# Tuning a minibinder against a PEP-CTERM protein

The target is a putative secreted protein from Burkholderiales with a PEP-CTERM sorting signal, or possibly one domain of it. Its binding site spans strands and loops that mix tyrosines, glycines and acidic residues.

Target sequence: MKLKQVLSNAAVAATLLWAGIANAAWYQFTLTGDYSATWQIDSATIPDEYGLGGGMLFYDVVGNYTGAVSELADVTFYHADVGGGLTLEDYYGGSILVQTDGPQLYSGSEEAPSFLAGTYQLTEYQGPGAYTLTISAVPEPATYGMLLAGMGLVGFAVRRRQRQ

Starting minibinder, 83 residues: DNNLGLLLPLFYKIFPSLTDDMDKLIEEIENSPDGVTEKSIKMREEILDKMYPETEGASEEKKKLYISVGEYLLEVFKEIKNQ

The two are predicted to dock like this:
Amino acid sequence: MKLKQVLSNAAVAATLLWAGIANAAWYQFTLTGDYSATWQIDSATIPDEYGLGGGMLFYDVVGNYTGAVSELADVTFYHADVGGGLTLEDYYGGSILVQTDGPQLYSGSEEAPSFLAGTYQLTEYQGPGAYTLTISAVPEPATYGMLLAGMGLVGFAVRRRQRQ
Amino acid sequence: DNNLGLLLPLFYKIFPSLTDDMDKLIEEIENSPDGVTEKSIKMREEILDKMYPETEGASEEKKKLYISVGEYLLEVFKEIKNQ
């Protein structure tokens, strides 16, 4: 086993993993505690409703929501200035599944948010409930392919000019 | 118009003491055959009167946000008609 090659491959893998995390394709949300749910939001998704400095709302987010009538919920994320945290609403079932206070779970503007990966403690809005939310950034496999394809296209274009 | 889904949750988070008043207003409008009535308009005005004093403890920027949320949401309730 060649130690130099193993160290080089590990460095390349770590670099590609870091670049993939920086360009997350989507985010995995896992809520546990006094309520349990999982859902995903594509990193390119523009909120269906937003108010700058207030919060943002995503309609019909596919997931697994305890007690909901379907796999869909509306998800609201709140700015720190209005108490942070999130709300899950079973819109088609006509009920709020959970409403929380906590930290702000995104950076940037509500029009162009970036979710903040990590593990957070949330509390029930006007109640005793407690929850743990984990936000995981999931890199898109095509991100690495588009990066390599982009480098190849540039290399192809340079070669064409040189031969002409 | 399409921000109604966000405005109500924001109102509840900003003005927890007005949650019952807002729920009663919504119920009044939903149960009225014609939607908005003179009663619901008065209930709306009473909510606004309670809302403004609750913003006094906030910073200038937060106060503008809170007032905007409340006024926009309650303006929508002036013209809702049930079908």

The binder initially meets the site through helix 1, with help from helix 4. Each variant is compared with the baseline, the best design so far. All structures and changes in binding described here are computed, not measured.

## 1. P16F

The binder with P16F is predicted to bind less avidly than the baseline. Its loop residue Pro16 only grazes target Tyr125 and Gln126, yet with Phe16 the binder cannot be placed reliably. Proline's rigidity may help shape this loop, and Pro16 stays.

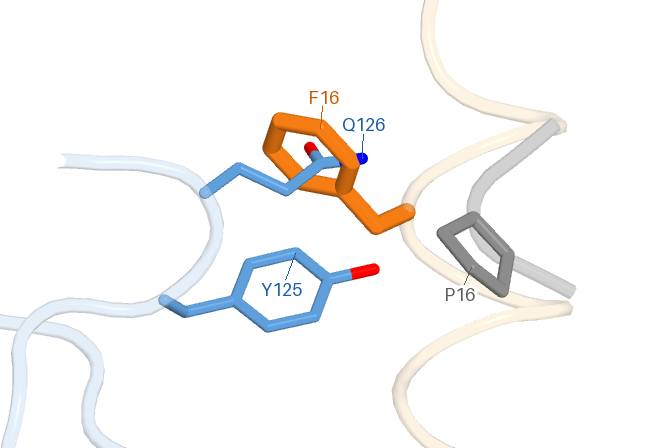
P16F laid onto the earlier pose near target Tyr125 and Gln126, with the old side chain gray, the new one orange and target residues blue. Each close-up shows one of several predicted models, with close polar atoms joined by dashes; the discussion ignores those that don't recur across predictions.

## 2. N3H and L7Y

Together, N3H and L7Y are predicted to be favorable for binding. Binder His3 brushes target Glu49 and Tyr50, as Asn3 does. In helix 1, Tyr7 reaches lightly to target Gly51, whereas Leu7 has no lasting contact. A broad ring may suit the exposed backbone at a glycine, but this pairing cannot separate the effects. Both mutations enter the baseline.

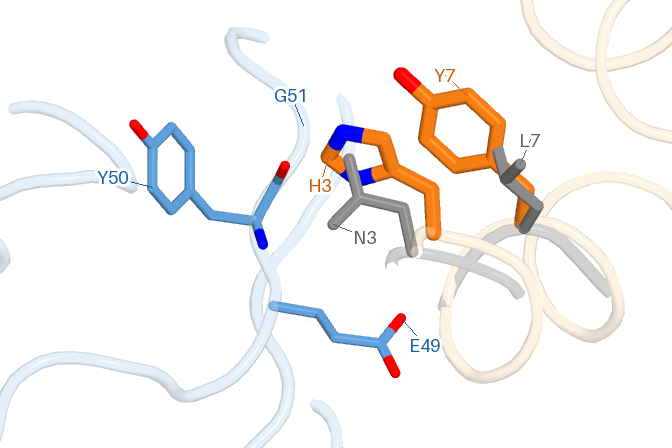
N3H and L7Y beside target Glu49, Tyr50 and Gly51.

## 3. P9N

The prediction is that P9N greatly strengthens binding. In helix 1, Asn9 keeps proline's packing against target Tyr78 and adds a hydrogen bond to target Thr76. Binder Lys13 also gains a backbone hydrogen bond to target Tyr125. An amide probably suits the threonine hydroxyl better than a nonpolar ring does. P9N is carried forward.

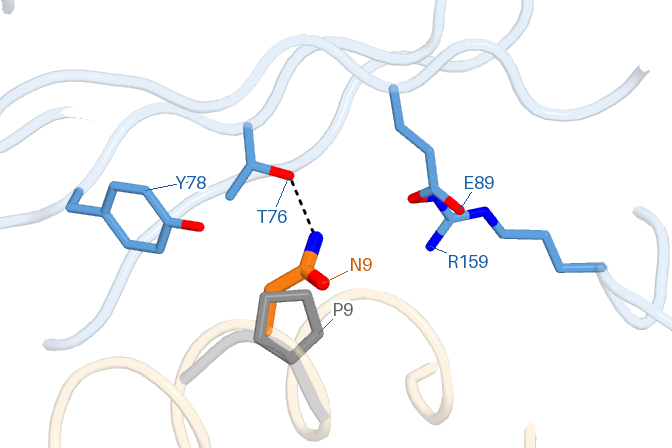
P9N with target Thr76, Tyr78 and Glu89.

## 4. L6S and P16Y

The variant with L6S and P16Y, set against the baseline, is a far weaker predicted binder. Binder Leu6 normally nestles among target Glu49, Tyr50, Gly55, Met56 and Leu57, while Pro16 now rests against target Gln126. No dependable binding arrangement emerges for the variant. Serine may be too small and polar to replace leucine, though the loop mutation could also contribute. Neither is kept.

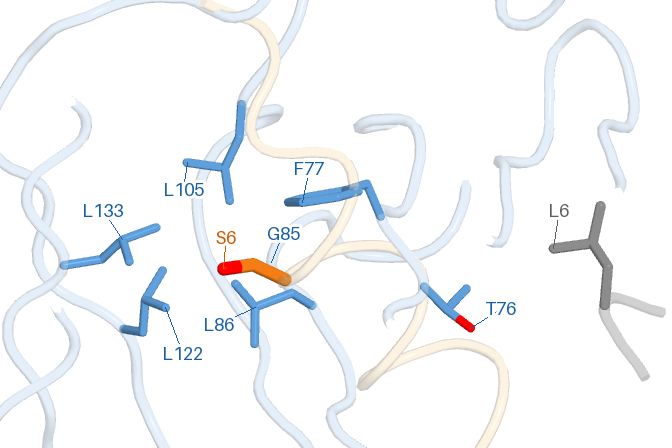
L6S laid onto the earlier pose, with target Thr76, Phe77, Gly85 and Leu86.

## 5. L4R and K13Y

The thing to know about L4R with K13Y is that the pair sharply weakens the modelled interaction. In helix 1, Leu4 only skims target Glu49, but Lys13 is deeply engaged. It lies against target Tyr78, Gly83 and Tyr125, hydrogen-bonds to the backbones of Gly84 and Thr100, and forms a salt bridge with Asp101.

The variant's placement is uncertain. Losing lysine's charge is a plausible cause, although Arg4 cannot be cleared, and both mutations are dropped.

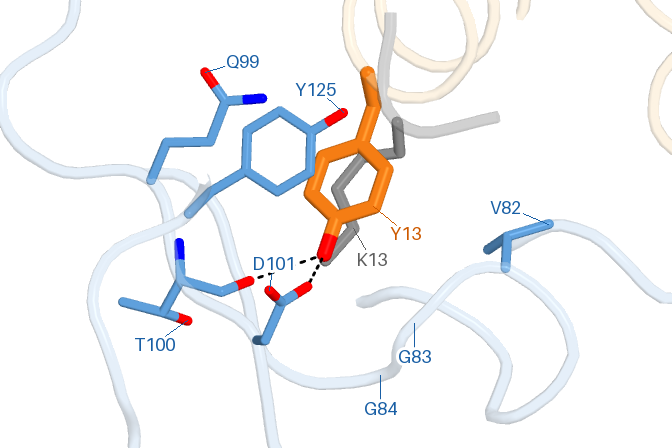
K13Y among target Gly84, Thr100, Asp101 and Tyr125.

## 6. K13L and P16I

K13L with P16I is worth a look, because it severely impairs predicted binding. Leucine has no charged tip to offer target Asp101, and isoleucine replaces the binder proline that leans on target Gln126. The modelled complex is too uncertain to show new contacts, and either mutation could be responsible. The baseline stands.

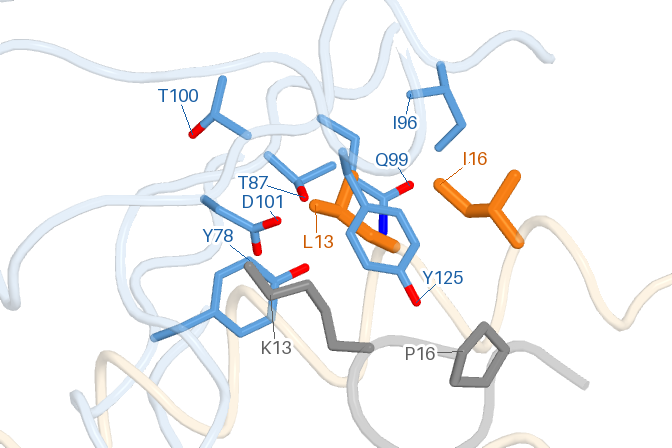
K13L and P16I laid onto the earlier pose, with target Tyr78, Thr100, Asp101 and Tyr125.

## 7. K13F

The binder with K13F is expected to bind far less avidly than the baseline. Here, replacing binder Lys13 alone is enough to leave no convincing fit. Phenylalanine offers nonpolar bulk, but cannot pair with target Asp101 or donate side-chain hydrogen bonds to the target backbone. Together with the tyrosine and leucine variants, this suggests a need for lysine's ammonium group, so Lys13 remains.

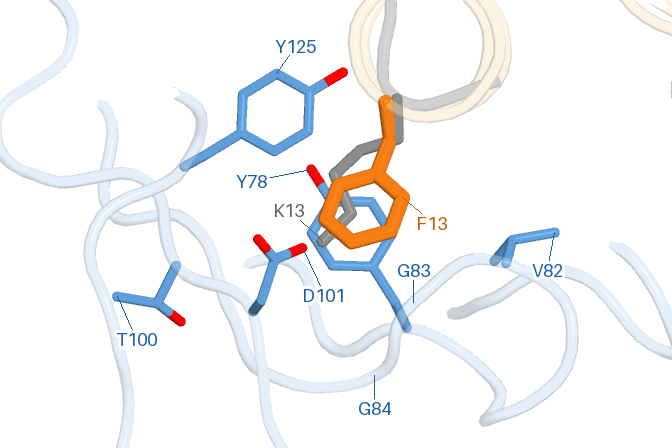
K13F with target Tyr78, Gly84, Thr100 and Asp101.

## 8. G5D and L8P

The combination of G5D and L8P is computed to be unfavorable for binding. Binder Asp5 keeps glycine's backbone hydrogen bond to target Glu49 and meets Leu57 and Tyr91, but brings its negative charge near target Asp74 and Glu89. Binder Pro8, like Leu8, makes no steady contact and may strain helix 1.

The binder shifts, and its His3 gains contacts with target Tyr59 and Asp74. Meanwhile, the binder loses the hydrogen bonds from Lys13 to target Tyr125 and from Tyr66 to target Asp81, along with Leu65's packing against target Gly53. Neither mutation is kept.

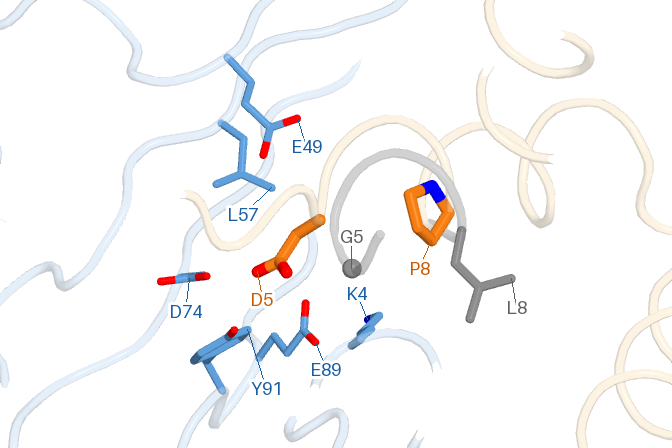
G5D and L8P, with the old binder laid onto the new pose, near target Glu49, Asp74, Glu89 and Tyr91.

## 9. L6R and L10Y

The expectation is that L6R with L10Y greatly weakens binding. Both leucines face the target from helix 1, Leu6 around target Met56 and Leu57, and Leu10 against target Gly54 and Tyr78. The variant finds no reliable docking position. A buried charge or an oversized ring could explain this, and both leucines stay.

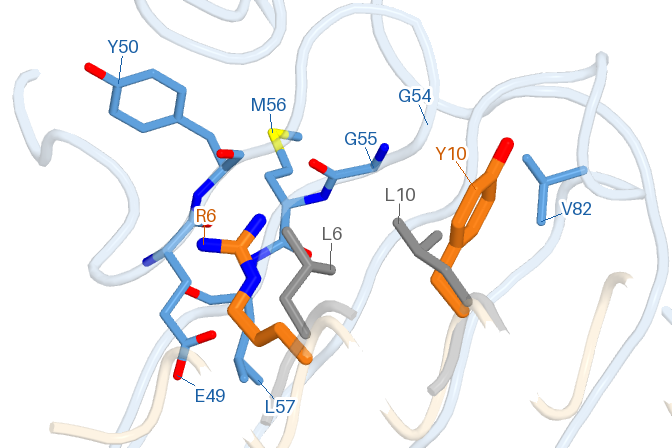
L6R and L10Y laid onto the earlier pose, with target Glu49, Gly54, Leu57 and Val82.

## 10. L6Y and P16L

Set against the baseline, the variant with L6Y and P16L is modelled as a much weaker binder. Its position on the target is unresolved. Tyrosine may be too large for the space binder Leu6 fills beside target Gly55 and Met56, but the loss of binder Pro16 again clouds the reading. The pair is discarded.

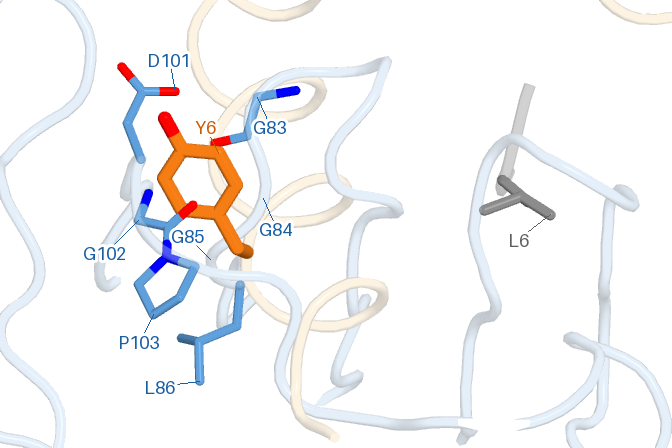
L6Y laid onto the earlier pose, with target Gly83, Gly84, Leu86 and Asp101.

## 11. Y7F

The thing to know about Y7F is that it greatly weakens the predicted interaction. Binder Tyr7 lightly contacts target Gly51, whereas Phe7 grazes target Glu49. Only a hydroxyl is removed, so that group seems to matter, but these faint contacts do not explain so large an effect. Tyr7 is retained.

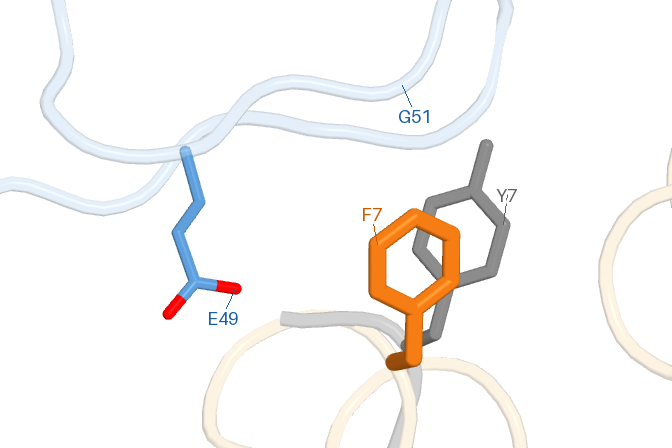
Y7F beside target Glu49 and Gly51.

## 12. L6I

L6I is worth a look, because it improves computed binding. Binder Ile6 keeps leucine's backbone hydrogen bond to target Glu49 and its packing against Glu49, Tyr50, Gly55, Met56 and Leu57. Nearby, binder His3 now settles against target Tyr50 and hydrogen-bonds to its backbone. Isoleucine may refine the fit by changing shape while preserving size and hydrophobicity. L6I joins the baseline.

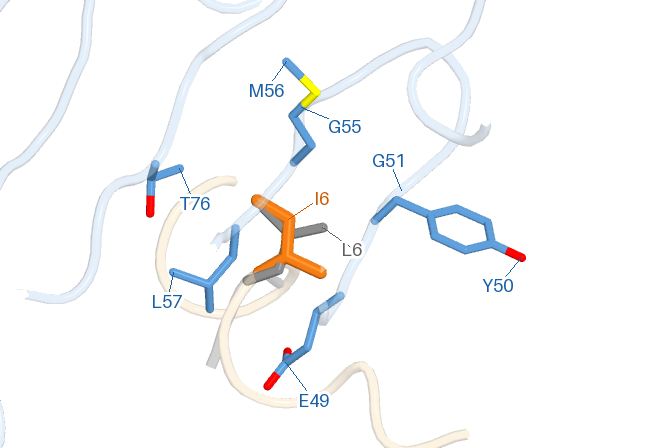
L6I among target Glu49, Tyr50, Gly55, Met56 and Leu57.

## 13. K64E

The binder with K64E is expected to bind about as avidly as the baseline. Neither lysine nor glutamate at this helix 4 position stays in contact with the target, which probably explains why reversing the charge matters so little. The mutation is not adopted.

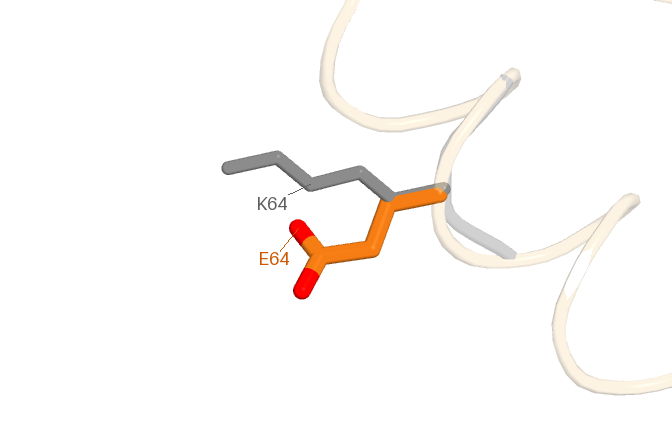
K64E, with no target residue close enough to be drawn.

## 14. H3N and F77L

H3N with F77L is favorable for predicted binding. The restored binder Asn3 keeps histidine's contact with target Glu49 and its hydrogen bond to the Tyr50 backbone, but gives up the packing against Tyr50. Position 77, in helix 4, has no steady target contact before or after. The contacts do not explain the gain, and neither mutation can take sole credit. Both are carried forward.

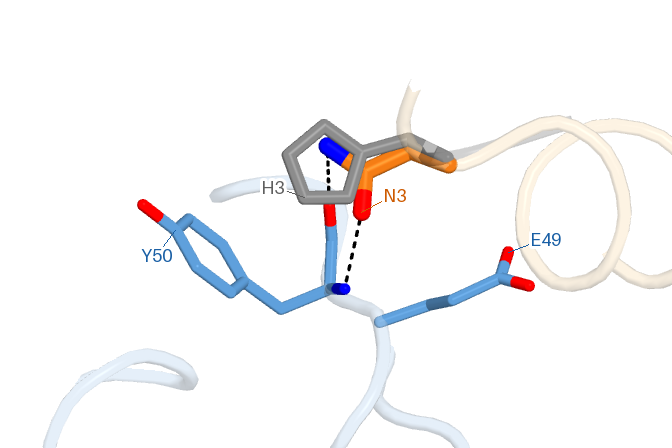
H3N beside target Glu49 and Tyr50.

## 15. G5A and I14M

The prediction is that G5A with I14M weakens binding severely. In helix 1, Ala5 loses glycine's backbone hydrogen bond to target Glu49 and only brushes Glu49, Leu57 and Tyr59. Binder Met14 touches target Val82 as Ile14 does, while binder Lys62 loses its packing against target Asp81. An added methyl may hinder close approach at position 5, but methionine could share the blame. Both are dropped.

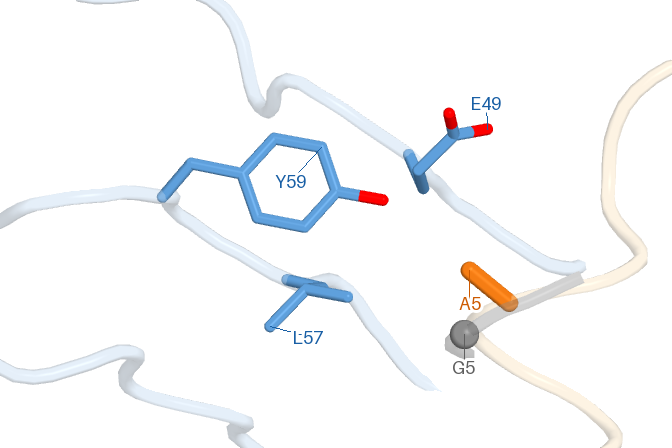
G5A near target Glu49, Leu57 and Tyr59.

## 16. L10M

The L10M variant is predicted to be a roughly equivalent binder to the baseline. Binder Leu10 contacts target Gly54, Tyr78 and Val82, and Met10 keeps all but Tyr78. A flexible hydrophobic chain of similar size seems an adequate substitute, but with no gain, Leu10 stays.

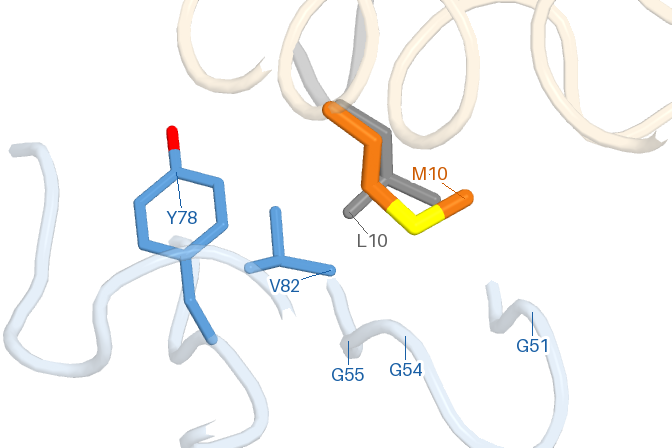
L10M with target Gly54, Tyr78 and Val82.

## 17. L10M and A58V

The thing to know about L10M with A58V is that it leaves the modelled interaction essentially alone. Binder Met10 again lies against target Gly54 and Val82, and neither alanine nor valine at binder loop position 58 engages the target. Valine appears to add nothing, and the baseline is unchanged.

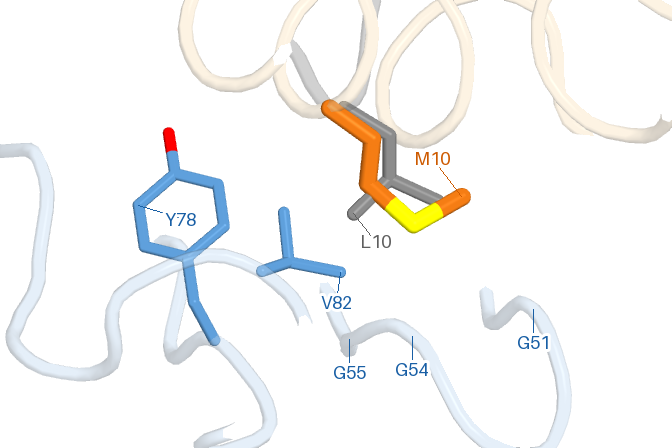
L10M beside target Gly54, Gly55, Tyr78 and Val82.

## 18. G57D

G57D is worth a look, because it hardly moves predicted binding. The binder shifts on the target, but its loop position 57 makes no lasting contact as either glycine or aspartate. The added charge probably remains in solvent. G57D is not kept.

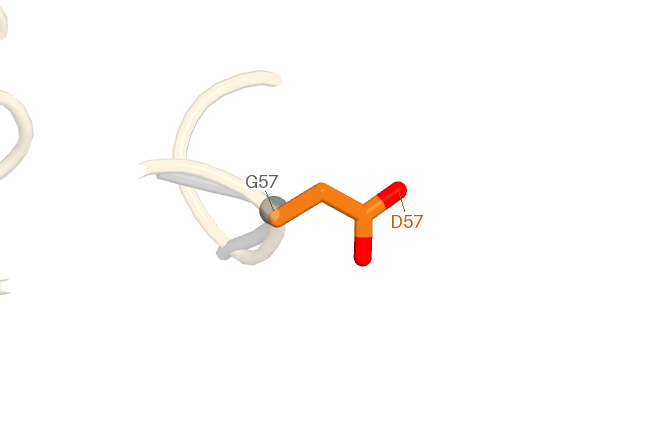
G57D, with no target residue near enough to be shown.

## The resulting design

The best design overall is variant 14, which differs from the start by L6I, L7Y, P9N and F77L. It is predicted to bind far better than the starting design, and its interface is modelled with confidence.

Final sequence: DNNLGIYLNLFYKIFPSLTDDMDKLIEEIENSPDGVTEKSIKMREEILDKMYPETEGASEEKKKLYISVGEYLLEVLKEIKNQ

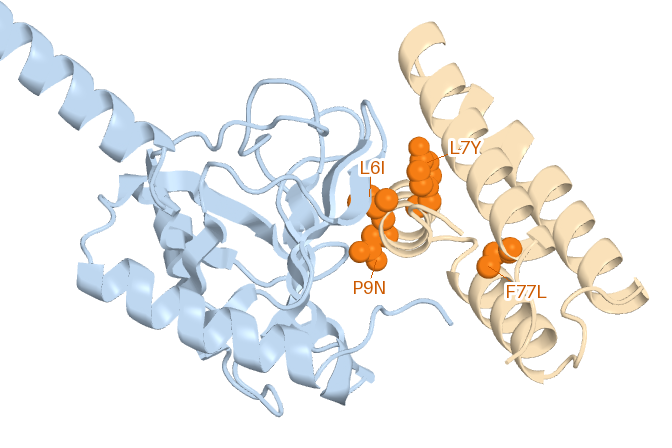
The final complex, with the target pale blue, the binder pale orange and side chains that differ from the start as orange spheres.

## What this target wants from a binder

The predictions favor an interface carried by helix 1. Binder Lys13 supplies a positive charge for target Asp101 and hydrogen bonds for the neighboring backbone. Position 6 favors a medium aliphatic side chain, isoleucine over leucine, while position 10 accepts leucine or methionine. Position 9 favors asparagine, which bonds to target Thr76, and position 7 strongly prefers tyrosine to phenylalanine. Binder Asn3, Ile14 and Pro16, together with Lys62, Leu65 and Tyr66 in helix 4, provide supporting contacts.

The predictions argue against aromatic or aliphatic replacements for Lys13 and against a bulky ring in place of Pro16. Less certainly, because the evidence comes from paired mutations, they discourage polar, charged or aromatic residues at position 6, replacement of Gly5, and proline at position 8.